# Fitting three helices to a lipocalin-like surface

How does a helix hold on to a patch of β-strands and loops? A helix spends most of its backbone hydrogen bonds on itself, so its side chains must do the work, covering nonpolar surface while finding partners for any polar groups they bury. Our target, a lipocalin-like domain-containing protein from a Bacteroidales bacterium, poses this problem with strands rich in valine and threonine, flanked by proline-bearing loops.

The target sequence: MRNTICLSIITTVLLLTACSKDKKSERFRLLTTPVWVSESILVDGEEAAGDWDFLNEFTGEAKFNEDGTGSFGSFTGQWRFNEAETEITITTETMPLPIVTIIIELTSERLEISTVTLNPKNPSESAEVTMIFKTR

We start from an 88-residue minibinder with three helices: SAKEAVKFEYIASQSLQFQLALFKLHKPNLSPEERAELIEEMLNHAEEGKSVLEEVDPGDSEKLIKKKEKIRKWFEEAIKLLEEARAQ

Backbone model:
Amino acid sequence: MRNTICLSIITTVLLLTACSKDKKSERFRLLTTPVWVSESILVDGEEAAGDWDFLNEFTGEAKFNEDGTGSFGSFTGQWRFNEAETEITITTETMPLPIVTIIIELTSERLEISTVTLNPKNPSESAEVTMIFKTR
Amino acid sequence: SAKEAVKFEYIASQSLQFQLALFKLHKPNLSPEERAELIEEMLNHAEEGKSVLEEVDPGDSEKLIKKKEKIRKWFEEAIKLLEEARAQ
């Protein structure tokens, strides 16, 4: 409706509120409720080191807010689930393009996500970057 | 502007399709033909994203000028790496 114009109409306001009230999935609540504290960053199963030290900018805390904003270590930006809630796409102010991550584990106590990237020093190689978080 | 925002959304979509292909490329036991096909797919997405990026007019916005430059560098590096991978 035409809806913001009808803000003074009680019925319309209630309908707008009801339409924006979605059912929050358990996975949505699991992701958005805690502050996530980084535990480790793995590259192909091994602790990130050397050429991967730039990944330390993602260490620290991560928070996925219900409004789709968030913070991810030293970055801030936005996040969203895919339809199946098996992927998180992250957009930050510092990184020019979105990053797709796959959710490997999401519980009330642990979040494990991974992504794949090209290796800038070894162009024929790709690497899986895994980030593991725990709740406080 | 709305027109420029649509261009950025299209560019982001190309980068997401690039990333999904990269997840496939990372799978074990790819045939050489599958690997080559994925590399070409990724090059096409990166080149298409860069092509549309060049049409973006950031105007006087420092934020958009910096964003355009960062995205250009991302695509150029991706293309460079994949062209090297294809040559092998």

Nothing here is measured: every structure and every effect on binding is a prediction. Each variant is built on the best design so far, the template, and compared with it.

## Helix 3 and the central strands

We begin with E77→L and A78→S in helix 3, and the modelled interaction gets stronger. Position 77 has no lasting contact with the target before or after, and position 78 only grazes the target's L118 as either alanine or serine. The contacts do not explain the gain. Both replacements enter the template.

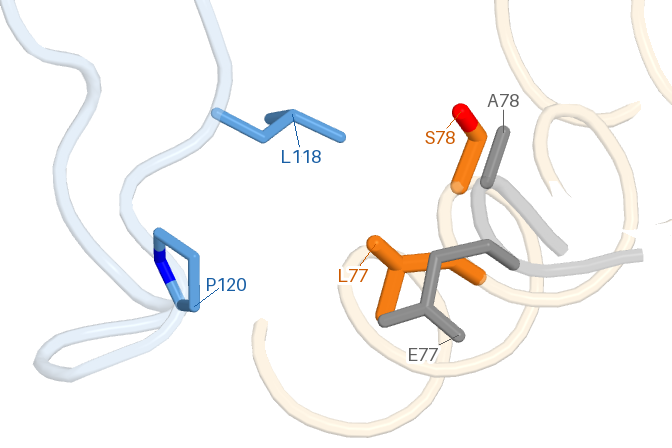
A78→S and E77→L near the target's L118 and P120, with old side chains in gray, new ones in orange and target residues in blue. These views use one predicted model apiece and draw its polar contacts as dashes; the text goes by what most predictions agree on, which may be fewer bonds.

Next come Q19→M in helix 1 and I71→T in helix 3, a variant predicted to bind far worse. In the template, Q19 hydrogen-bonds to the target backbone at P98 and V100, while I71 rests against the target's P96 and L97. The variant cannot be placed reliably, so we have no new contacts to read. Plausibly, losing an amide at one spot and nonpolar surface at another is too much. The template stays.

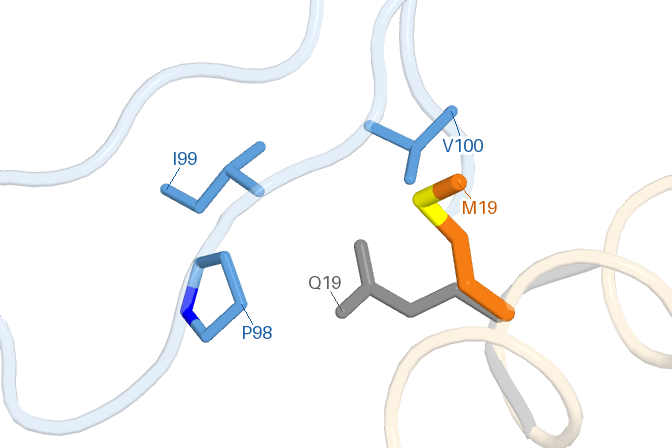
Q19→M beside the target's P98, I99 and V100, with the variant laid onto the earlier design's pose.

F23→L in helix 1, paired with K70→L in helix 3, is expected to hurt badly. The ring of F23 covers the target's V100, I102, T115 and V116; leucine keeps three of these but loses V100. The binder's L20 takes over from its L16 in touching that valine, and position 70 meets the target's P96 either way. Thinner coverage of the strands is a likely cost, though K70→L may contribute. We keep neither.

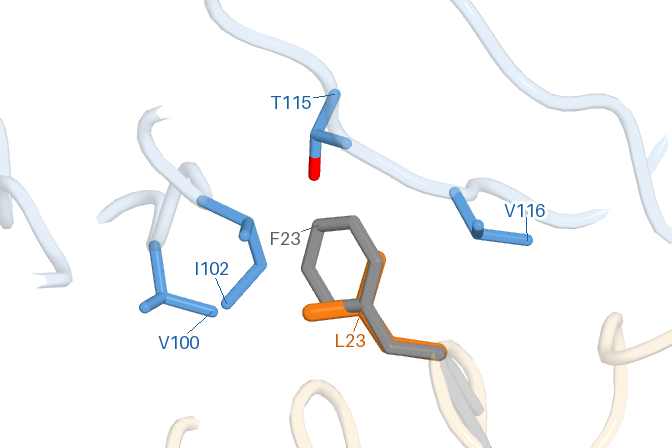
F23→L among the target's V100, I102, T115 and V116, with the old binder laid onto the new pose.

## Along helix 1 and the flanking loops

With A12→V in helix 1 and K50→L in helix 2, the design is predicted to bind better. Both alanine and valine lie against the target's P98, and position 50 stays out of the interface. The binder's L16 actually loses its contacts with the target's P98 and V100. Valine may fit the proline ring more snugly, but we cannot separate that from an indirect effect of L50. Both are carried forward.

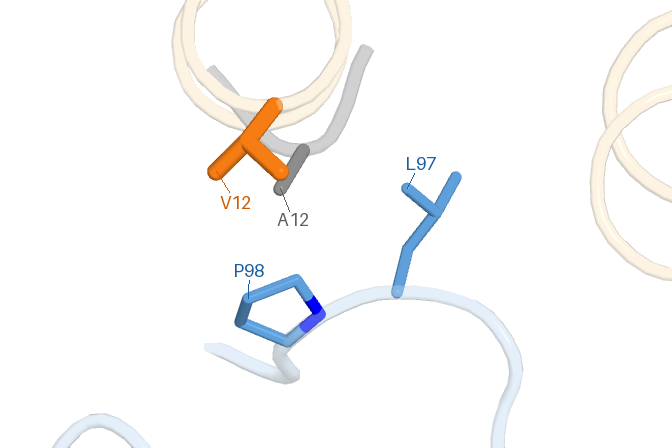
A12→V beside the target's L97 and P98.

Now take L20→K and L25→F, both in helix 1: the modelled interaction gets stronger. Position 20 holds no steady contact as leucine or lysine. At 25, leucine only brushes the target's S126, whereas phenylalanine settles against it. The ring may add useful surface, or lysine may better suit a position outside the interface. The pair joins the template.

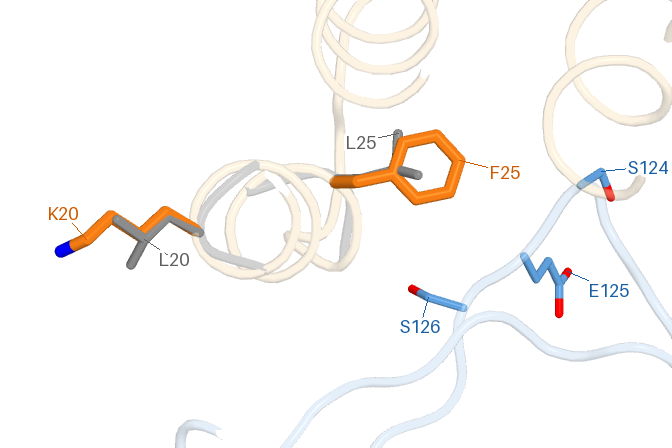
L25→F and L20→K, shown with the target's S124, E125 and S126.

F25→L in helix 1 with I71→V in helix 3 leaves predicted binding about the same. Leucine gives up the contact with the target's S126, while valine, one carbon shorter than isoleucine, still reaches the target's P96 and L97. Unless the two effects cancel, the ring at 25 is dispensable, which cautions us against crediting it for the previous gain. The template is unchanged.

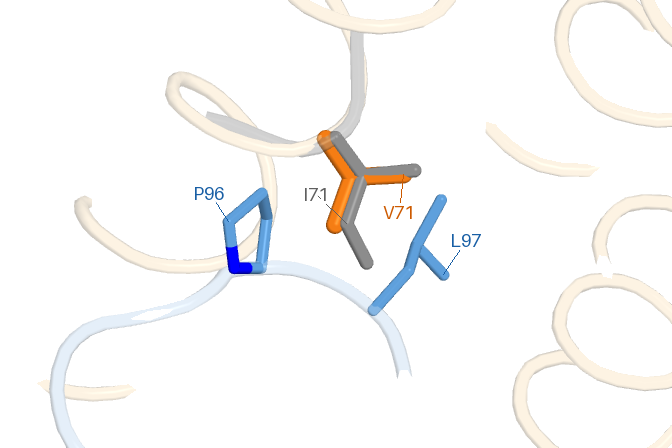
I71→V against the target's P96 and L97.

The combination of S15→N in helix 1 and R35→V in helix 2 is expected to hurt. Asparagine keeps serine's contact with the target's L97 and adds a hydrogen bond to the backbone of P98. Valine cannot make arginine's hydrogen bond to the backbone of the target's S124, although the binder's F25 now touches that serine. The lost bond or the added bulk at 15 could be responsible, and we leave both replacements behind.

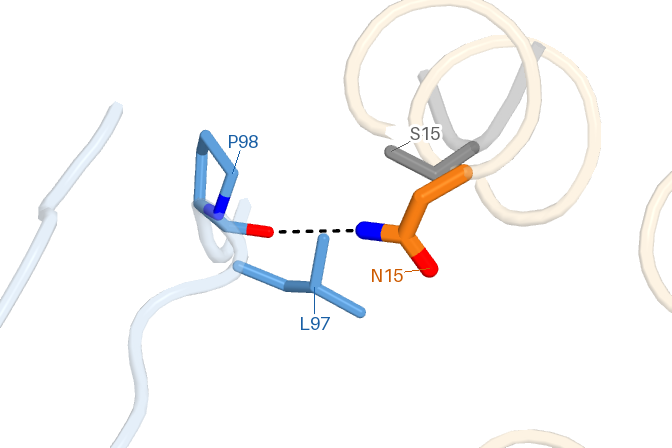
S15→N next to the target's L97 and P98.

F18→Y and F25→Y each add a hydroxyl to helix 1, and the modelled interaction is essentially unchanged. Position 18 still just skims the target's L118. Y25 keeps the contact with the target's S126, reaches L118 and hydrogen-bonds to the backbone of S124. A new hydrogen bond replaces bonds to water, which may be why it brings no clear gain. We stay with the phenylalanines.

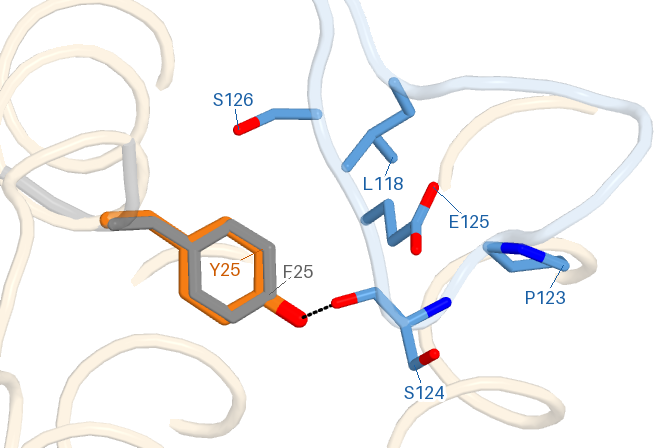
F25→Y with the target's L118 and the stretch from P123 to S126.

Toward the end of helix 3, L81→F and A85→F make the modelled interaction weaker. L81 touches the target's L118, P120 and P123, but F81 loses P123. F85 meets L118, P123 and S124, where alanine hardly reached the latter two, and the binder's E84 loses its own contact with P123. Two rigid rings may crowd this loop. Neither is kept.

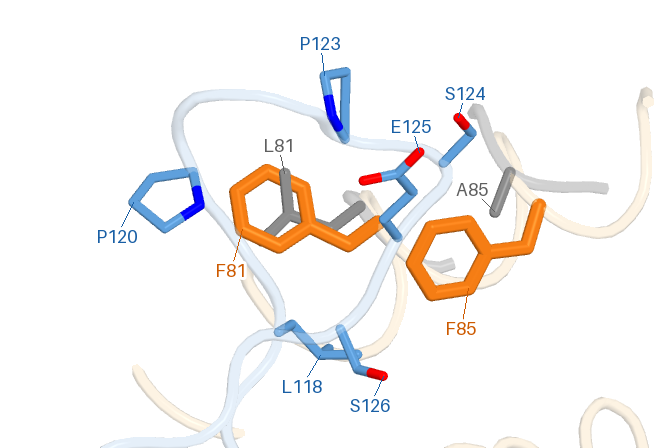
L81→F and A85→F beside the target's L118, P120 and P123 through S126.

## The face of helix 1 and its neighbours

S15→D and L22→K put two charges on helix 1, and the variant is predicted to bind much worse. Aspartate lies against the target's L97, as serine does. Lysine retains leucine's contacts with the target's V116, T117 and L118 and adds a hydrogen bond to the backbone of V116. Neither charge finds a salt bridge, so the likely penalty is stripping water from charged groups beside nonpolar side chains. The template stands.

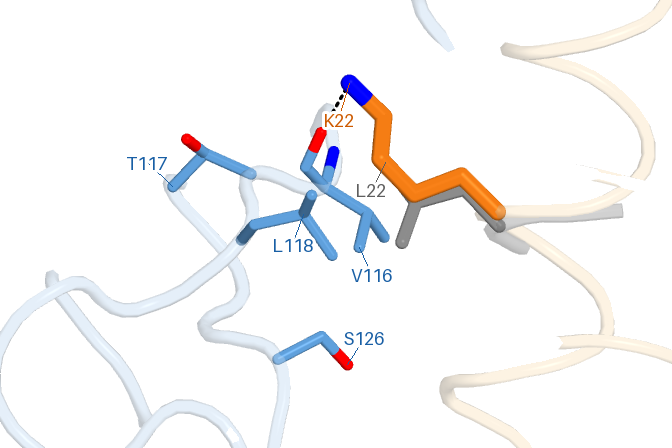
L22→K over the target's V116, T117, L118 and S126.

For Q19→N and H26→Q, also in helix 1, the modelled interaction gets weaker. Asparagine has glutamine's amide on a shorter arm, and the backbone hydrogen bonds to the target's P98 and V100 disappear. Q26 preserves histidine's hydrogen bond to the target's S126 and its contact with V116, but no longer lies across S126, A127 and E128. The binder's F25 slides from S126 to S124. Reach and shape seem to matter as well as polarity, so Q19 and H26 remain.

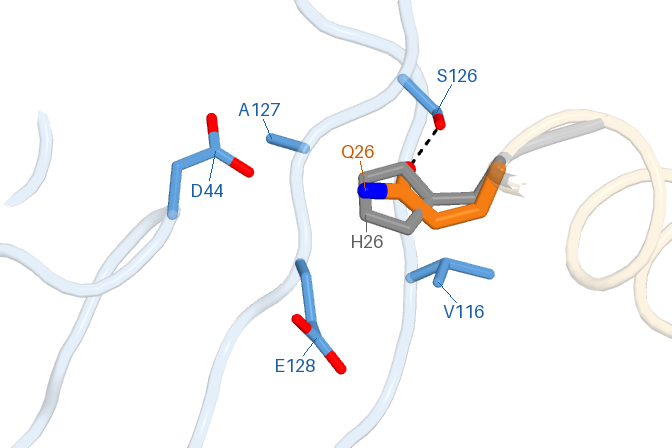
H26→Q with the target's D44, V116, S126, A127 and E128.

S15→R in helix 1 together with W74→Y in helix 3 is expected to hurt greatly. Arginine still touches the target's L97, while tyrosine keeps L97 but loses tryptophan's contact with P96. The binder's L16 regains the target's P98, but Q19 loses its hydrogen bond to that residue's backbone. A bulky charge and a smaller ring could each loosen the fit around this loop. We discard the pair.

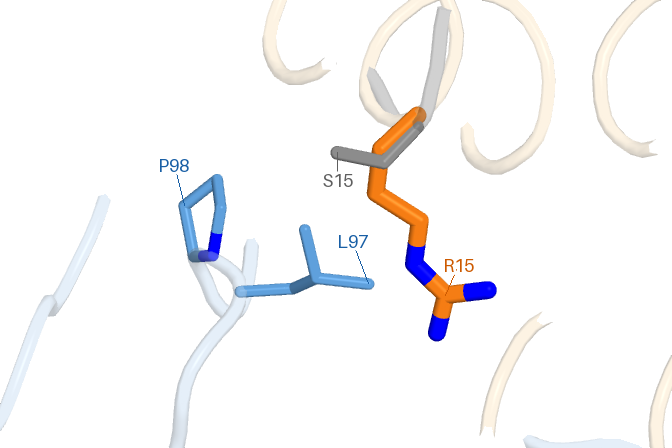
S15→R beside the target's L97 and P98.

We return to S15→N, this time with E84→R in helix 3, and the design is predicted to bind worse. Asparagine again adds a hydrogen bond to the target backbone at P98, and position 84 touches the target's P123 with either charge. The binder's W74, however, loses the target's L97. Two setbacks with different partners cast suspicion on N15, without isolating it. The template holds.

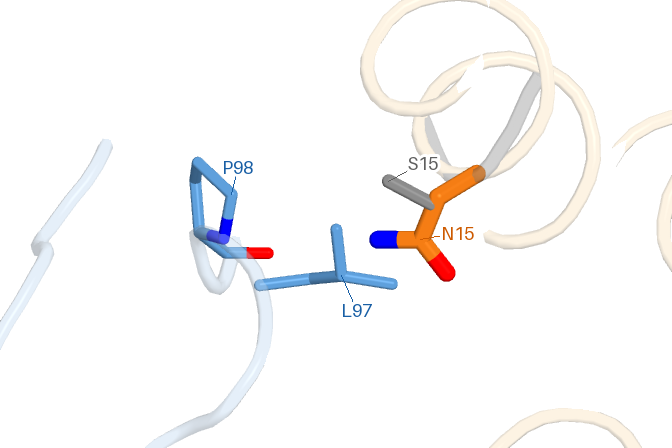
S15→N with the target's L97 and P98.

When F23→L comes with A85→S in helix 3, the modelled interaction gets weaker. Leucine now touches only the target's I102 and V116, giving up V100 and T115, and the binder's F25 and H26 no longer lie against the target's S126. Position 85 remains on the fringe of the target's P123 and S124. Both L23 variants lose V100, which suggests that this patch needs the ring's breadth. Neither replacement is adopted.

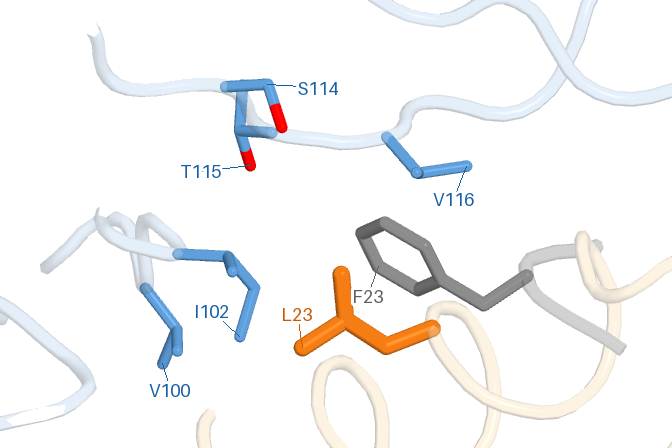
F23→L facing the target's V100, I102, S114, T115 and V116.

Q19→M, now paired with A85→I, is expected to hurt. Methionine touches the target's V100 and V116 but cannot reproduce glutamine's backbone hydrogen bonds. I85 meets the target's P123, while the binder's E84 loses that proline and Q88 loses its hydrogen bond to the target's S124. New contacts from the binder's L16 to P98, and a salt bridge from its K63 to the target's E93, do not compensate. Every replacement at 19 so far is consistent with a need for glutamine's amide and length. We retain the template.

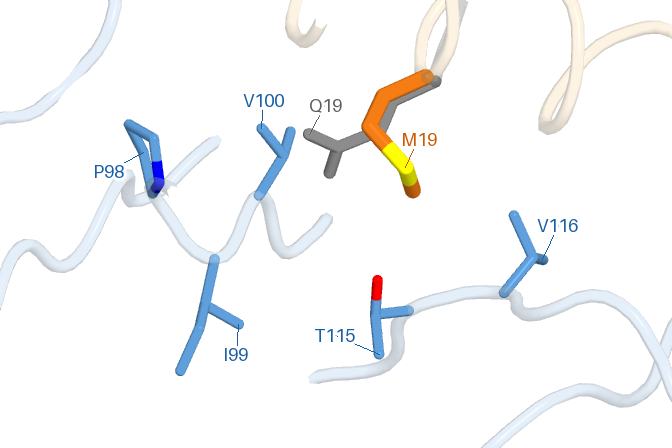
Q19→M with the target's P98, I99, V100, T115 and V116.

With S15→I and L16→W side by side in helix 1, the modelled interaction gets far weaker. Isoleucine touches the target's P98 as well as L97, and tryptophan rests on V100, which leucine only grazes. The salt bridge from the binder's K63 to the target's E93 appears again. But Q19 trades both of its backbone hydrogen bonds for one to the target's V116, so the extra bulk may push it out of position. We set both aside.

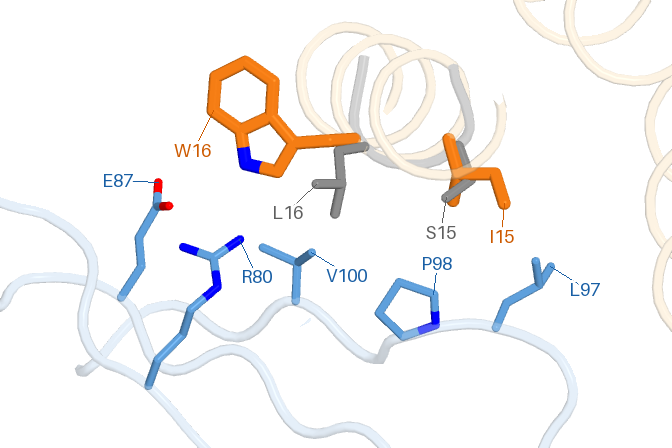
L16→W and S15→I near the target's R80, E87, L97, P98 and V100.

I11→H and H26→R, at opposite ends of helix 1, give a variant predicted to bind far worse. Position 11 loses its faint contact with the target's L97. Arginine forms a salt bridge with the target's D44, hydrogen-bonds to the backbone of S126 and still touches V116 and E128, but stops covering S126 and A127. The binder's F25 also loses S126, and its I71 loses L97. The salt bridge apparently cannot offset a looser fit, and the template stays.

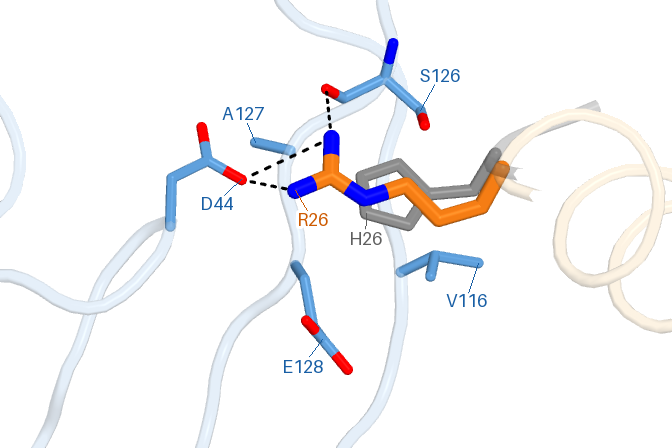
H26→R among the target's D44, V116, S126, A127 and E128.

L22→F and F23→Y, in the middle of helix 1, are expected to hurt severely. F22 exchanges the target's T117 for S126. Y23 hydrogen-bonds to the target's S114 and E128 but leaves V100, and the whole binder shifts. New contacts form, yet the binder's R35 loses its hydrogen bond to the target's S124, F25 loses S126 and W74 loses P96. The larger side chains probably cannot fit the original arrangement. Neither is carried forward.

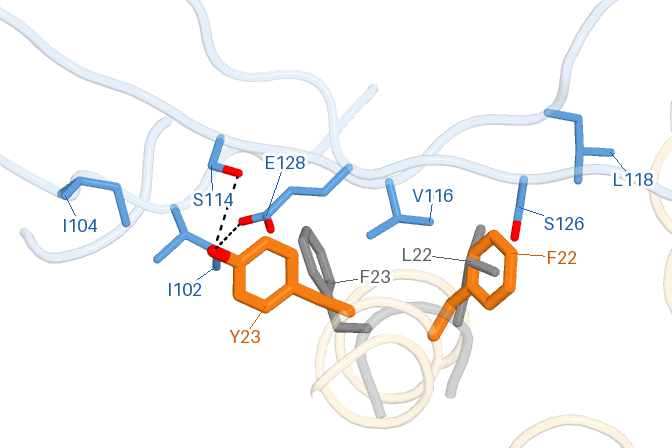
F23→Y and L22→F with the target's I102, I104, S114, V116, L118, S126 and E128.

## The whole interface

The best design overall is the template formed by the fifth variant, carrying A12→V, L20→K, L25→F, K50→L, E77→L and A78→S. It is predicted to bind far better than the starting design, with a confidently modelled interface.

Its sequence: SAKEAVKFEYIVSQSLQFQKALFKFHKPNLSPEERAELIEEMLNHAEEGLSVLEEVDPGDSEKLIKKKEKIRKWFELSIKLLEEARAQ

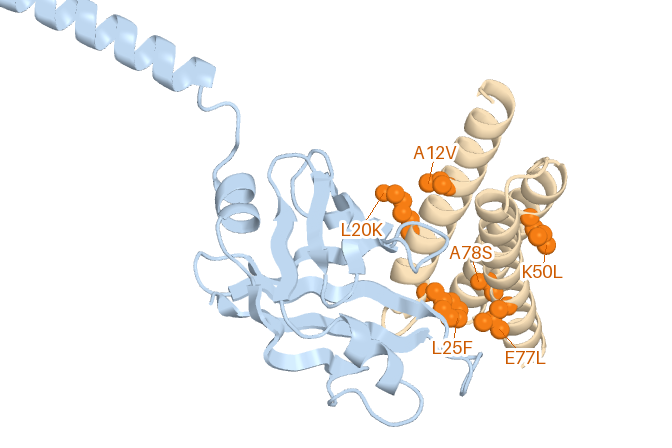
The final complex, with the target in pale blue, the binder in pale orange and side chains that differ from the start as orange spheres.

What does this target want? Replacements always come in pairs here, so each preference is an inference. The predictions favor a central anchor on helix 1: a long, neutral amide at binder position 19 for the target backbone at P98 and V100, leucine at 22 over the target's V116 to L118, phenylalanine at 23 spanning V100, I102, T115 and V116, and histidine at 26 along S126 to E128.

Around the target's P96 to P98 loop, they favor a small serine at binder position 15 and nonpolar cover from V12, I71, W74 and F75, with valine apparently tolerated at 71. On the other flank, the binder's L81 and L82 meet the target's L118, while its R35 and Q88 hydrogen-bond to S124. Binder position 25 appears permissive, and 85 seems best left as alanine.

The predictions argue against charge at binder positions 15 and 22, bulk at 15 and 16, and reshaping the anchor residues. Above all, they disfavor gaining a hydrogen bond or salt bridge at the expense of the close fit around it.